Side-chain changes in a minibinder against a DUF2203 family protein

The site on this DUF2203 family protein from a Planctomycetota bacterium posed a problem of mixed chemistry. Its largely helical surface set leucines among glutamates and arginines, so the 65-residue binder had to cover nonpolar carbon while accommodating charges of both signs. All structures and binding outcomes reported here were computed, and none was measured.

Target sequence: METRYNLAEATRLLPLLRAISAEIEDRRRERRELTKTLDELNSSNTPEGLGDCIADAEAELFRNREATNQALAEFEHLGLSVLRSSPLTIHIPGRTQRGPLVFCWQAGEDGISHGHMLGEEDDPRRPLRVVPAADKDAAA

Starting binder sequence: MARRISFRDLSREDRDEFAEAVREQLVKGLEENEAAGEDDPRAPREIFRKVFREYMNEIQEEERR

A model of the two together, with the target as the first chain:
């Protein structure tokens, strides 16, 4: 038995989805900064004393990857799927009065406004108003 | 020695049942959080982690019987 969210339930998840997404985006930005720092340190002509700085940056990258993976796992614990990580795009198994579908949420969107029929490709992303399984909920 | 059951140890059927149970409790908790006017951006994940932990603990207790 697969977990499915109706549109109202999926919408209630948005504060949680935003919070998880915010950490993932913060960790991506941190990773870029740490990589830049390592590149600068490894390019130095005076390596003495830099070993500790390199080790610290590498330890931070390790913790960054662990935190990122834990945040991604939270989507899976909810029964959701991560479609893409850049931009972060989440599939929410959904249901309406007309049957099952997939809601699609991309980080930064204010609501659940996209989706597609089971078995359809996500590309291009489709507004819910043009998805046949969703039309009754849009009218209500 | 007894180790805690992790989510990765669960069968697919148990994961589906877990997600269904978590769905109901989580949606209720998030609605209550919003109605209370809570502004802490950490609150949604804390609510989820509490629900997740409670159900993982229930599974652990069932294994001890």
């Amino acid at each position: 038995m697969e977990t499915r969210y109706n549109l109202a339930e999926a919408t209630r998840l948005l504060p949680l989805l935003r919070a998880i997404s915010a950490e993932i985006e913060d960790r991506r930005r941190e990773r870029r900064e740490l990589t830049k720092t390592l590149d600068e340190l490894n390019s130095s002509n005076t390596p003495e004393g830099l070993g500790d700085c390199i080790a610290d940056a590498e330890a931070e990258l390790f913790r960054n990857r662990e935190a990122t993976n834990q945040a991604l796992a939270e989507f899976e614990h909810l029964g959701l799927s991560v479609l893409r990580s850049s931009p972060l795009t989440i599939h929410i198994p959904g249901r309406t009065q007309r049957g099952p579908l997939v809601f699609c949420w991309q980080a930064g969107e204010d609501g659940i406004s996209h989706g597609h029929m089971l078995g359809e490709e996500d590309d291009p992303r489709r507004p819910l108003r043009v998805v046949p399984a969703a039309d009754k909920d849009a009218a209500a | 020695m007894a180790r805690r059951i992790s989510f990765r140890d669960l069968s697919r059927e148990d994961r589906d049942e877990f997600a269904e149970a978590v769905r109901e409790q989580l949606v209720k908790g998030l609605e209550e959080n919003e109605a209370a006017g809570e502004d802490d951006p950490r609150a949604p994940r804390e609510i989820f982690r509490k629900v997740f932990r409670e159900y993982m603990n229930e599974i652990q207790e069932e294994e001890r019987r």

The binder's first helix ran past target Glu9, Arg12 and Leu13, while its second faced target Leu16, Glu74 and Leu78. Each candidate was made from, and compared with, the best design so far, termed the template. All changes refer to the binder.

With p.Phe7Trp and p.Arg45Met, predicted binding went down sharply. Loop residue 7 still lay against target His77, but methionine in the second helix lost the arginine's salt bridges to target Glu23 and Glu74 and its contact with Leu16. Either the lost charge or the bulkier ring could have been responsible, and neither change was kept.

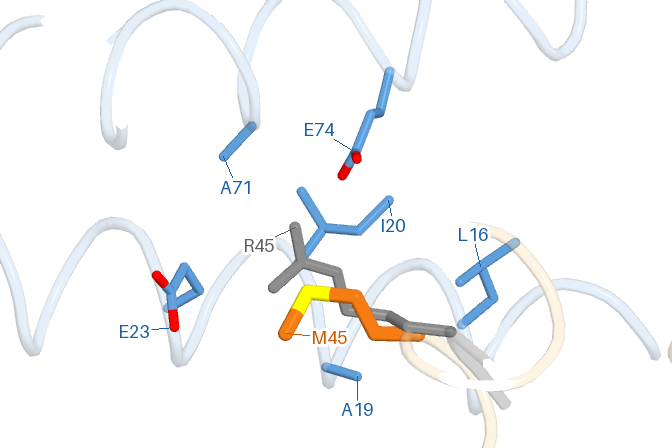
The p.Arg45Met change beside target Leu16, Glu23 and Glu74, with the old side chain gray, the new one orange and target residues blue. These views use one predicted model apiece and draw its polar contacts as dashes; a bond that most other predictions lack is treated as absent in the text.

The modelled interaction was undisturbed by p.Val27Leu. The longer side chain in the first helix kept target Glu9 and Arg12 and reached Leu13, but binder Leu26 lost Leu13, so one contact may simply have replaced another. The template stood.

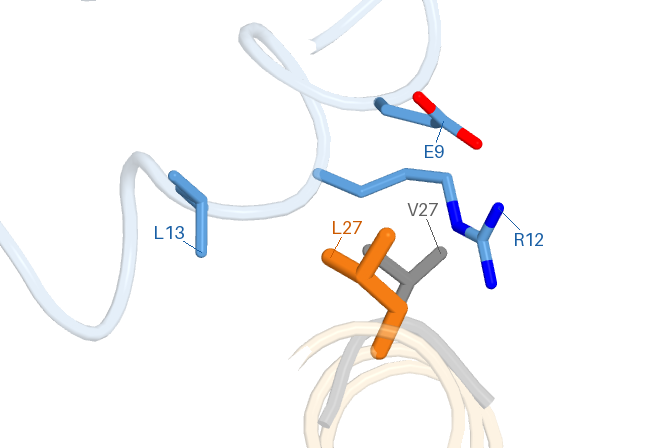
The p.Val27Leu change beside target Glu9, Arg12 and Leu13.

For p.Val27Leu with p.Arg45Met, predicted binding persisted unchanged, and the pair was not adopted. Met45 again gave up the salt bridges while lying against target Ala19 and Ile20. Those bridges thus appeared dispensable here, which cast suspicion on the tryptophan in the first candidate without isolating it.

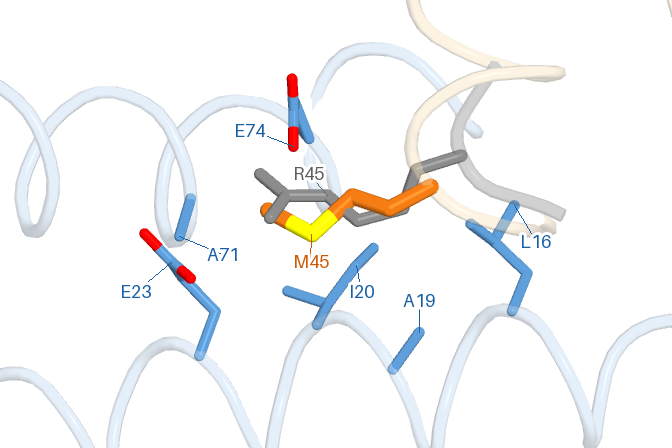
The p.Arg45Met change beside target Ala19, Ile20, Glu23 and Glu74.

The model suggested that p.Arg23Lys enhanced recognition of the target. In the first helix, lysine preserved the arginine's salt bridge to target Glu9 and contact with Tyr5, and added contact with Arg4, including a hydrogen bond to its backbone. The smaller charged group may have fitted better, although the like charge of target Arg95 remained close. This candidate became the template.

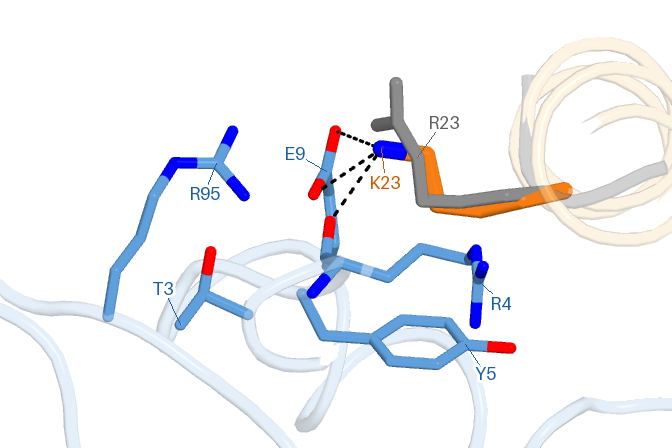
The p.Arg23Lys change beside target Arg4, Tyr5, Glu9 and Arg95.

With p.Glu20Asp and p.Glu31Thr in the first helix, predicted binding was about the same as for the template. Aspartate maintained the salt bridge to target Arg4, whereas threonine touched target Arg12 without pairing with its charge. A new bridge from binder Arg15 to target Glu76 may have compensated. Neither change was retained.

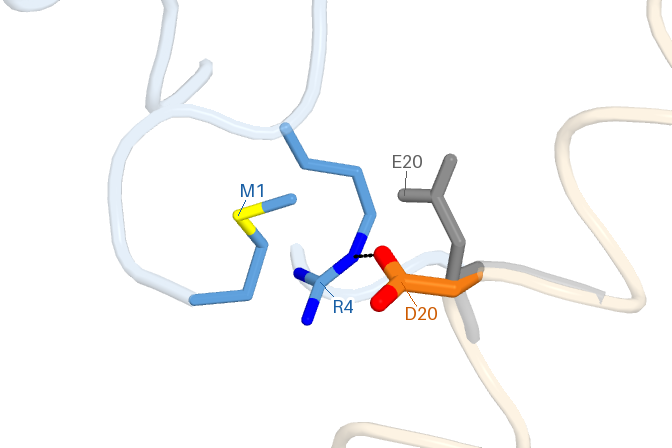
The p.Glu20Asp change beside target Met1 and Arg4.

Under p.Phe7Arg and p.Arg12Phe, computed binding stayed put, as did the template. Position 7 lost target His77, and binder position 12 lost a marginal contact with target Met1. Binder Phe48 picked up His77, suggesting that the loop's ring was replaceable.

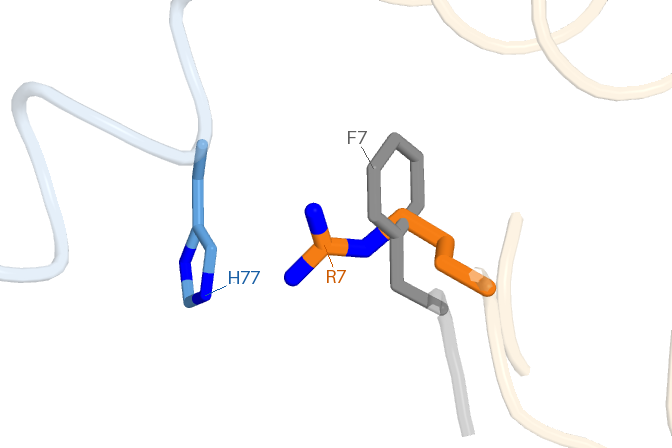
The p.Phe7Arg change near target His77, with the old binder overlaid on the new pose.

The predicted interaction was reinforced by p.Ala19Ile and p.Glu20Ser. Where alanine had touched target Arg4, isoleucine reached from the first helix to Thr3, Tyr5 and Leu78, while serine abandoned the salt bridge to Arg4. Additional nonpolar burial plausibly outweighed that loss, though the changes were not separated. Both entered the template.

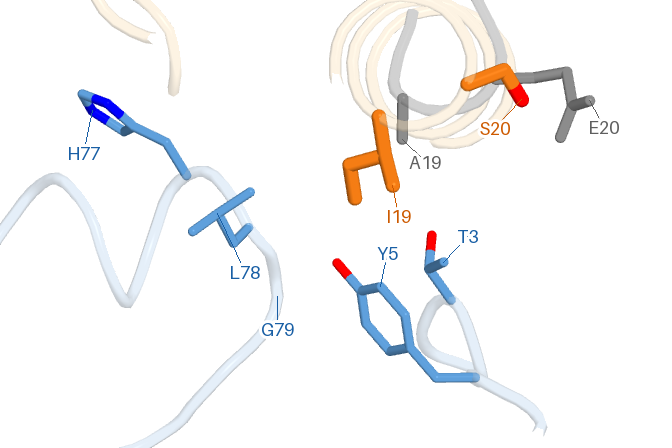
The p.Ala19Ile and p.Glu20Ser changes near target Thr3, Tyr5 and Leu78, with the old binder overlaid on the new pose.

For p.Arg12Lys with p.Phe52Met, modelled binding held level. Lysine lost the arginine's hydrogen bond to the backbone of target Met1, while methionine in the second helix took over the contact with target His77, which apparently did not require a ring at this position. The template was retained.

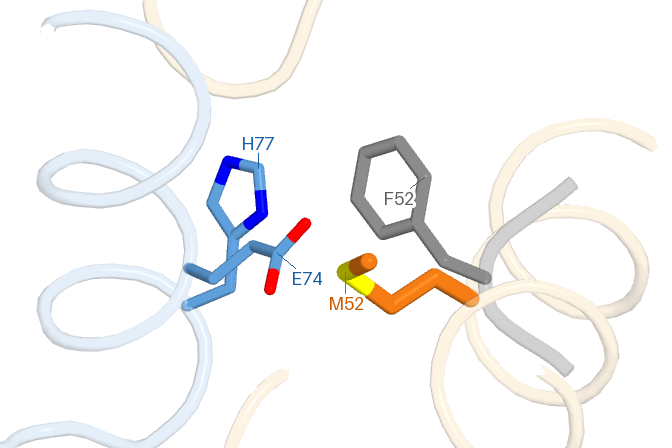
The p.Phe52Met change beside target Glu74 and His77.

The model indicated that p.Val27Leu with p.Glu31Asp improved recognition. In this template valine only grazed target Arg12 and glutamate had no lasting partner. Leucine now met target Glu9, Arg12 and Leu13, and aspartate formed a salt bridge with Arg12. Since leucine alone had been neutral earlier, the gain may have depended on aspartate or on the intervening changes. Both were carried forward.

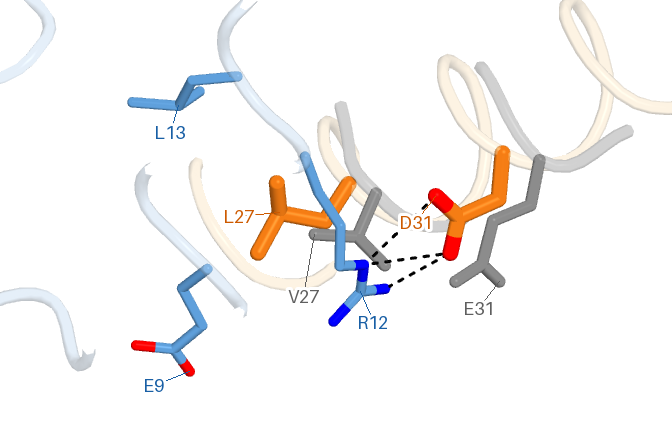
The p.Val27Leu and p.Glu31Asp changes beside target Glu9, Arg12 and Leu13, with the old binder overlaid on the new pose.

With p.Arg64Asn in place, expected binding matched that of the template. Neither residue engaged the target from this end of the second helix, and the change was dropped.

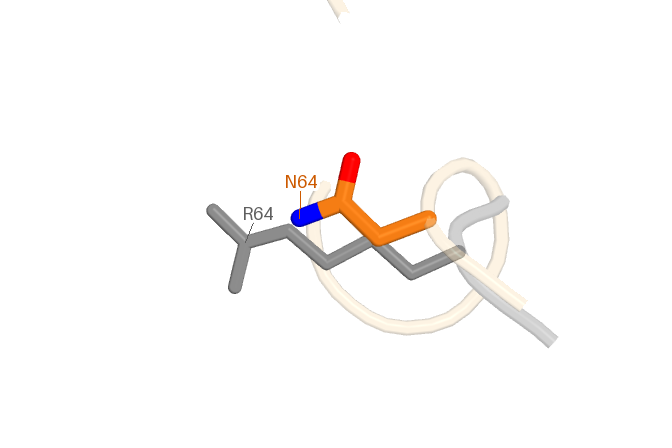
The p.Arg64Asn change, with no target residue near enough to draw.

After p.Ser6Thr, predicted binding stayed where it was. The loop position made no lasting contact with or without the extra methyl group, and serine was kept.

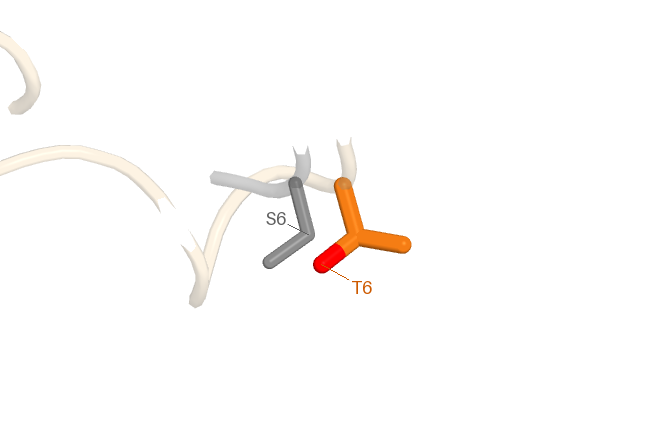
The p.Ser6Thr change, with no target residue within drawing range.

The computed interaction was unaffected by p.Gly29Lys and p.Gln60Asn. These positions, one in each helix, stayed clear of the target before and after, and the template stood.

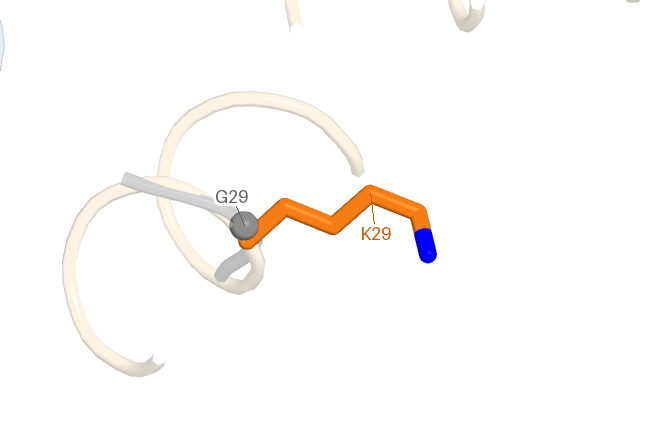
The p.Gly29Lys change, with no target residue close enough to show.

For p.Glu17Gln with p.Phe48Arg, predicted binding deteriorated greatly, and the model could not place the binder reliably. Glu17 had lacked a target partner, whereas Phe48 in the second helix had rested against target Leu16, Glu74, His77 and Leu78. Putting a charge among those leucines was the likelier cause, though no new contacts could be trusted. The pair was rejected.

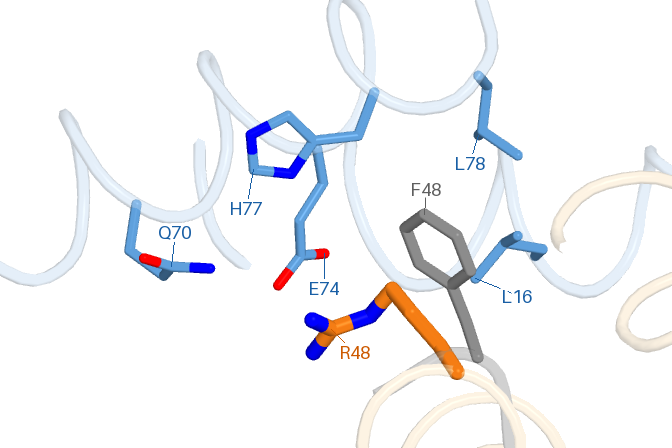
The p.Phe48Arg change near target Leu16, Glu74, His77 and Leu78, with the variant overlaid on the earlier pose.

The model suggested that p.Phe7Met with p.Phe48Val severely hindered recognition. Methionine kept target His77 but lost Glu76, and valine retained only Leu78 from the ring's former partners. Because position 7 had tolerated arginine, an underfilled site at position 48 was the more plausible explanation. Both changes were discarded.

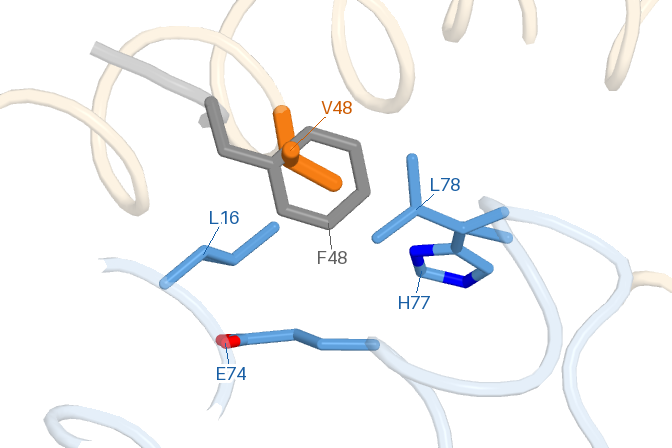
The p.Phe48Val change near target Leu16, Glu74, His77 and Leu78.

With p.Pro41Phe and p.Pro44Gly, predicted binding was much weaker than for the template, which was kept. Loop residue 41 traded a slight contact with target Ala19 for Arg18. In the second helix, glycine lost the proline's contact with target Pro15 and scarcely reached Leu16. Removing both prolines may also have loosened the backbone around the start of that helix.

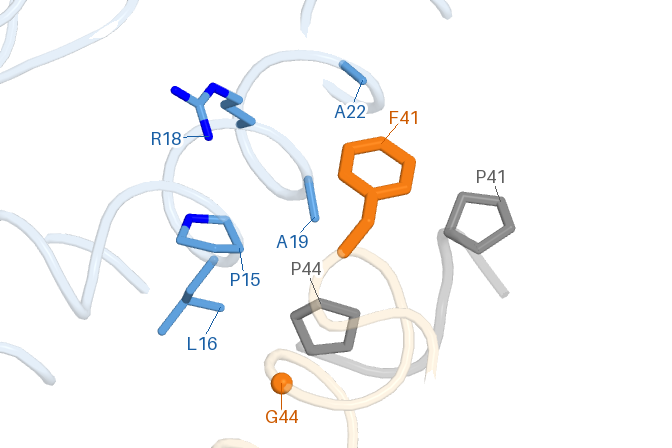
The p.Pro44Gly and p.Pro41Phe changes near target Pro15, Leu16, Arg18 and Ala19.

Under p.Ile19Arg and p.Arg49Pro, computed binding fell steeply, and no dependable arrangement of the complex emerged. Isoleucine had fitted against target Thr3, Leu78 and Gly79, and Arg49 had paired with target Glu74. A charge in that nonpolar contact or a proline within the second helix could each have been disruptive. Neither was adopted.

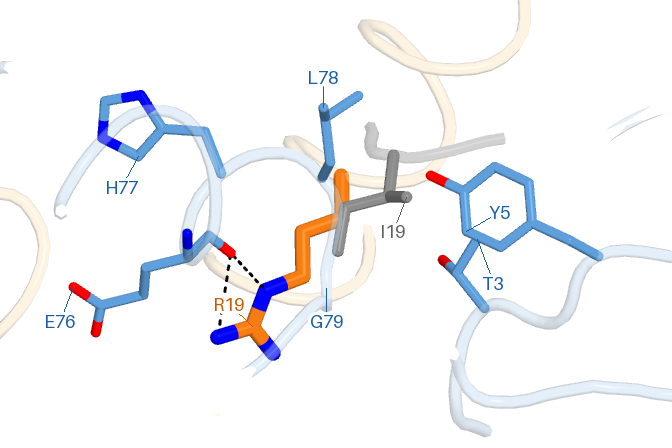
The p.Ile19Arg change near target Thr3, Leu78 and Gly79.

The modelled interaction was undisturbed by p.Arg8Lys and p.Pro44Lys. Loop residue 8 lost its salt bridge to target Glu76, and Lys44 kept target Pro15 but not Leu16. Proline was therefore apparently not essential at position 44, although the template was not displaced.

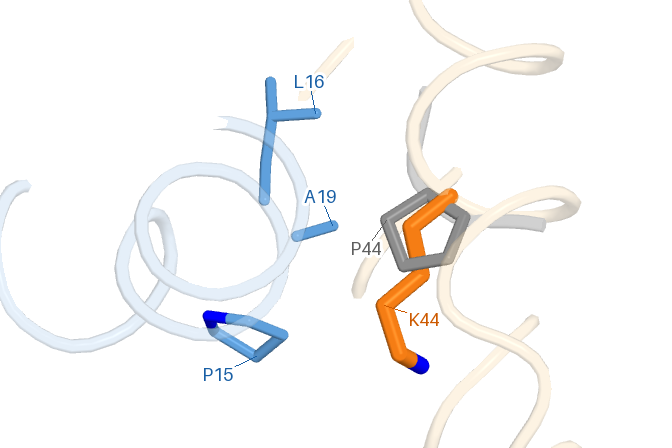
The p.Pro44Lys change near target Pro15, Leu16 and Ala19.

For p.Asn33Tyr, predicted binding remained unchanged. Tyrosine reached from the first helix to target Pro15, which asparagine had not, but this contact may have been too peripheral to matter. The change was not kept.

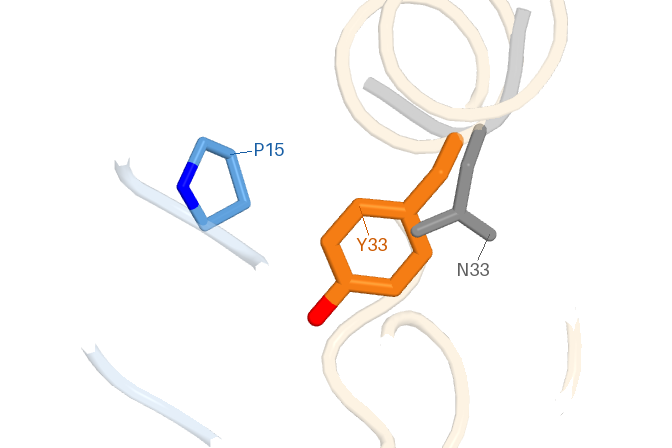
The p.Asn33Tyr change beside target Pro15.

The model suggested that p.Leu27Asn with p.Phe48Asn strongly impaired recognition. Position 27 let go of target Glu9, Arg12 and Leu13, position 48 lost Leu16, Glu74, His77 and Leu78, and the binder shifted on the target. Small polar amides were probably poor substitutes at these nonpolar contacts, and the pair was rejected.

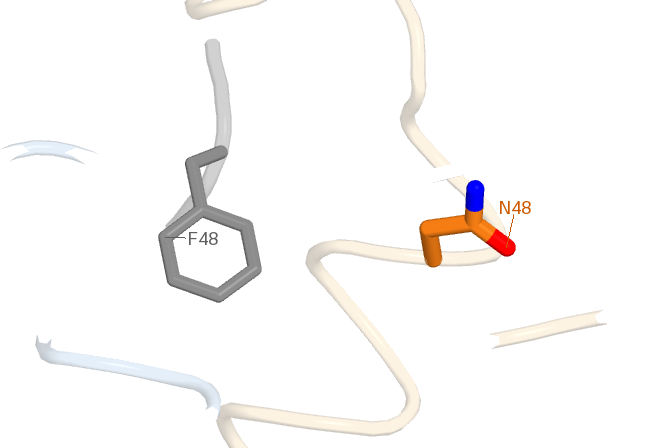
The p.Phe48Asn change, with the old binder overlaid on the new pose and no target residue near enough to draw.

The best design overall combined p.Ala19Ile, p.Glu20Ser, p.Arg23Lys, p.Val27Leu and p.Glu31Asp. It was predicted to bind far better than the starting design, and its interface was modelled with confidence.

Final binder sequence: MARRISFRDLSREDRDEFISAVKEQLLKGLDENEAAGEDDPRAPREIFRKVFREYMNEIQEEERR

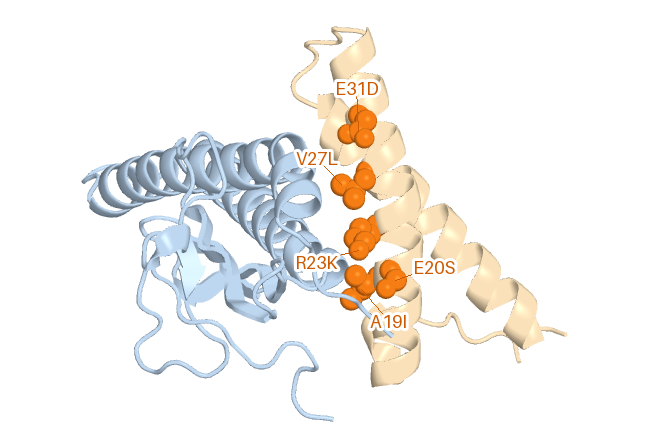
The final complex, with the target pale blue, the binder pale orange and side chains that differ from the start as orange spheres.

The predictions favored a nonpolar center bordered by matched charges. At binder position 48 they favored phenylalanine, spanning target Leu16, His77 and Leu78; every candidate with a charged, smaller or polar residue there fared far worse, though each carried a second change. They also favored isoleucine at 19 against target Leu78, paired with serine at 20, and leucine at 27 against target Leu13, paired with aspartate at 31 for target Arg12. Lysine at 23, facing target Glu9, was the only gain traced to a single change.

The salt bridges from binder positions 8 and 45 appeared expendable, and changes away from the interface brought no predicted benefit. On the evidence of paired changes, the predictions argued against tryptophan at 7, arginine at 19 with proline at 49, phenylalanine at 41 with glycine at 44, and, most consistently, giving up the ring at 48.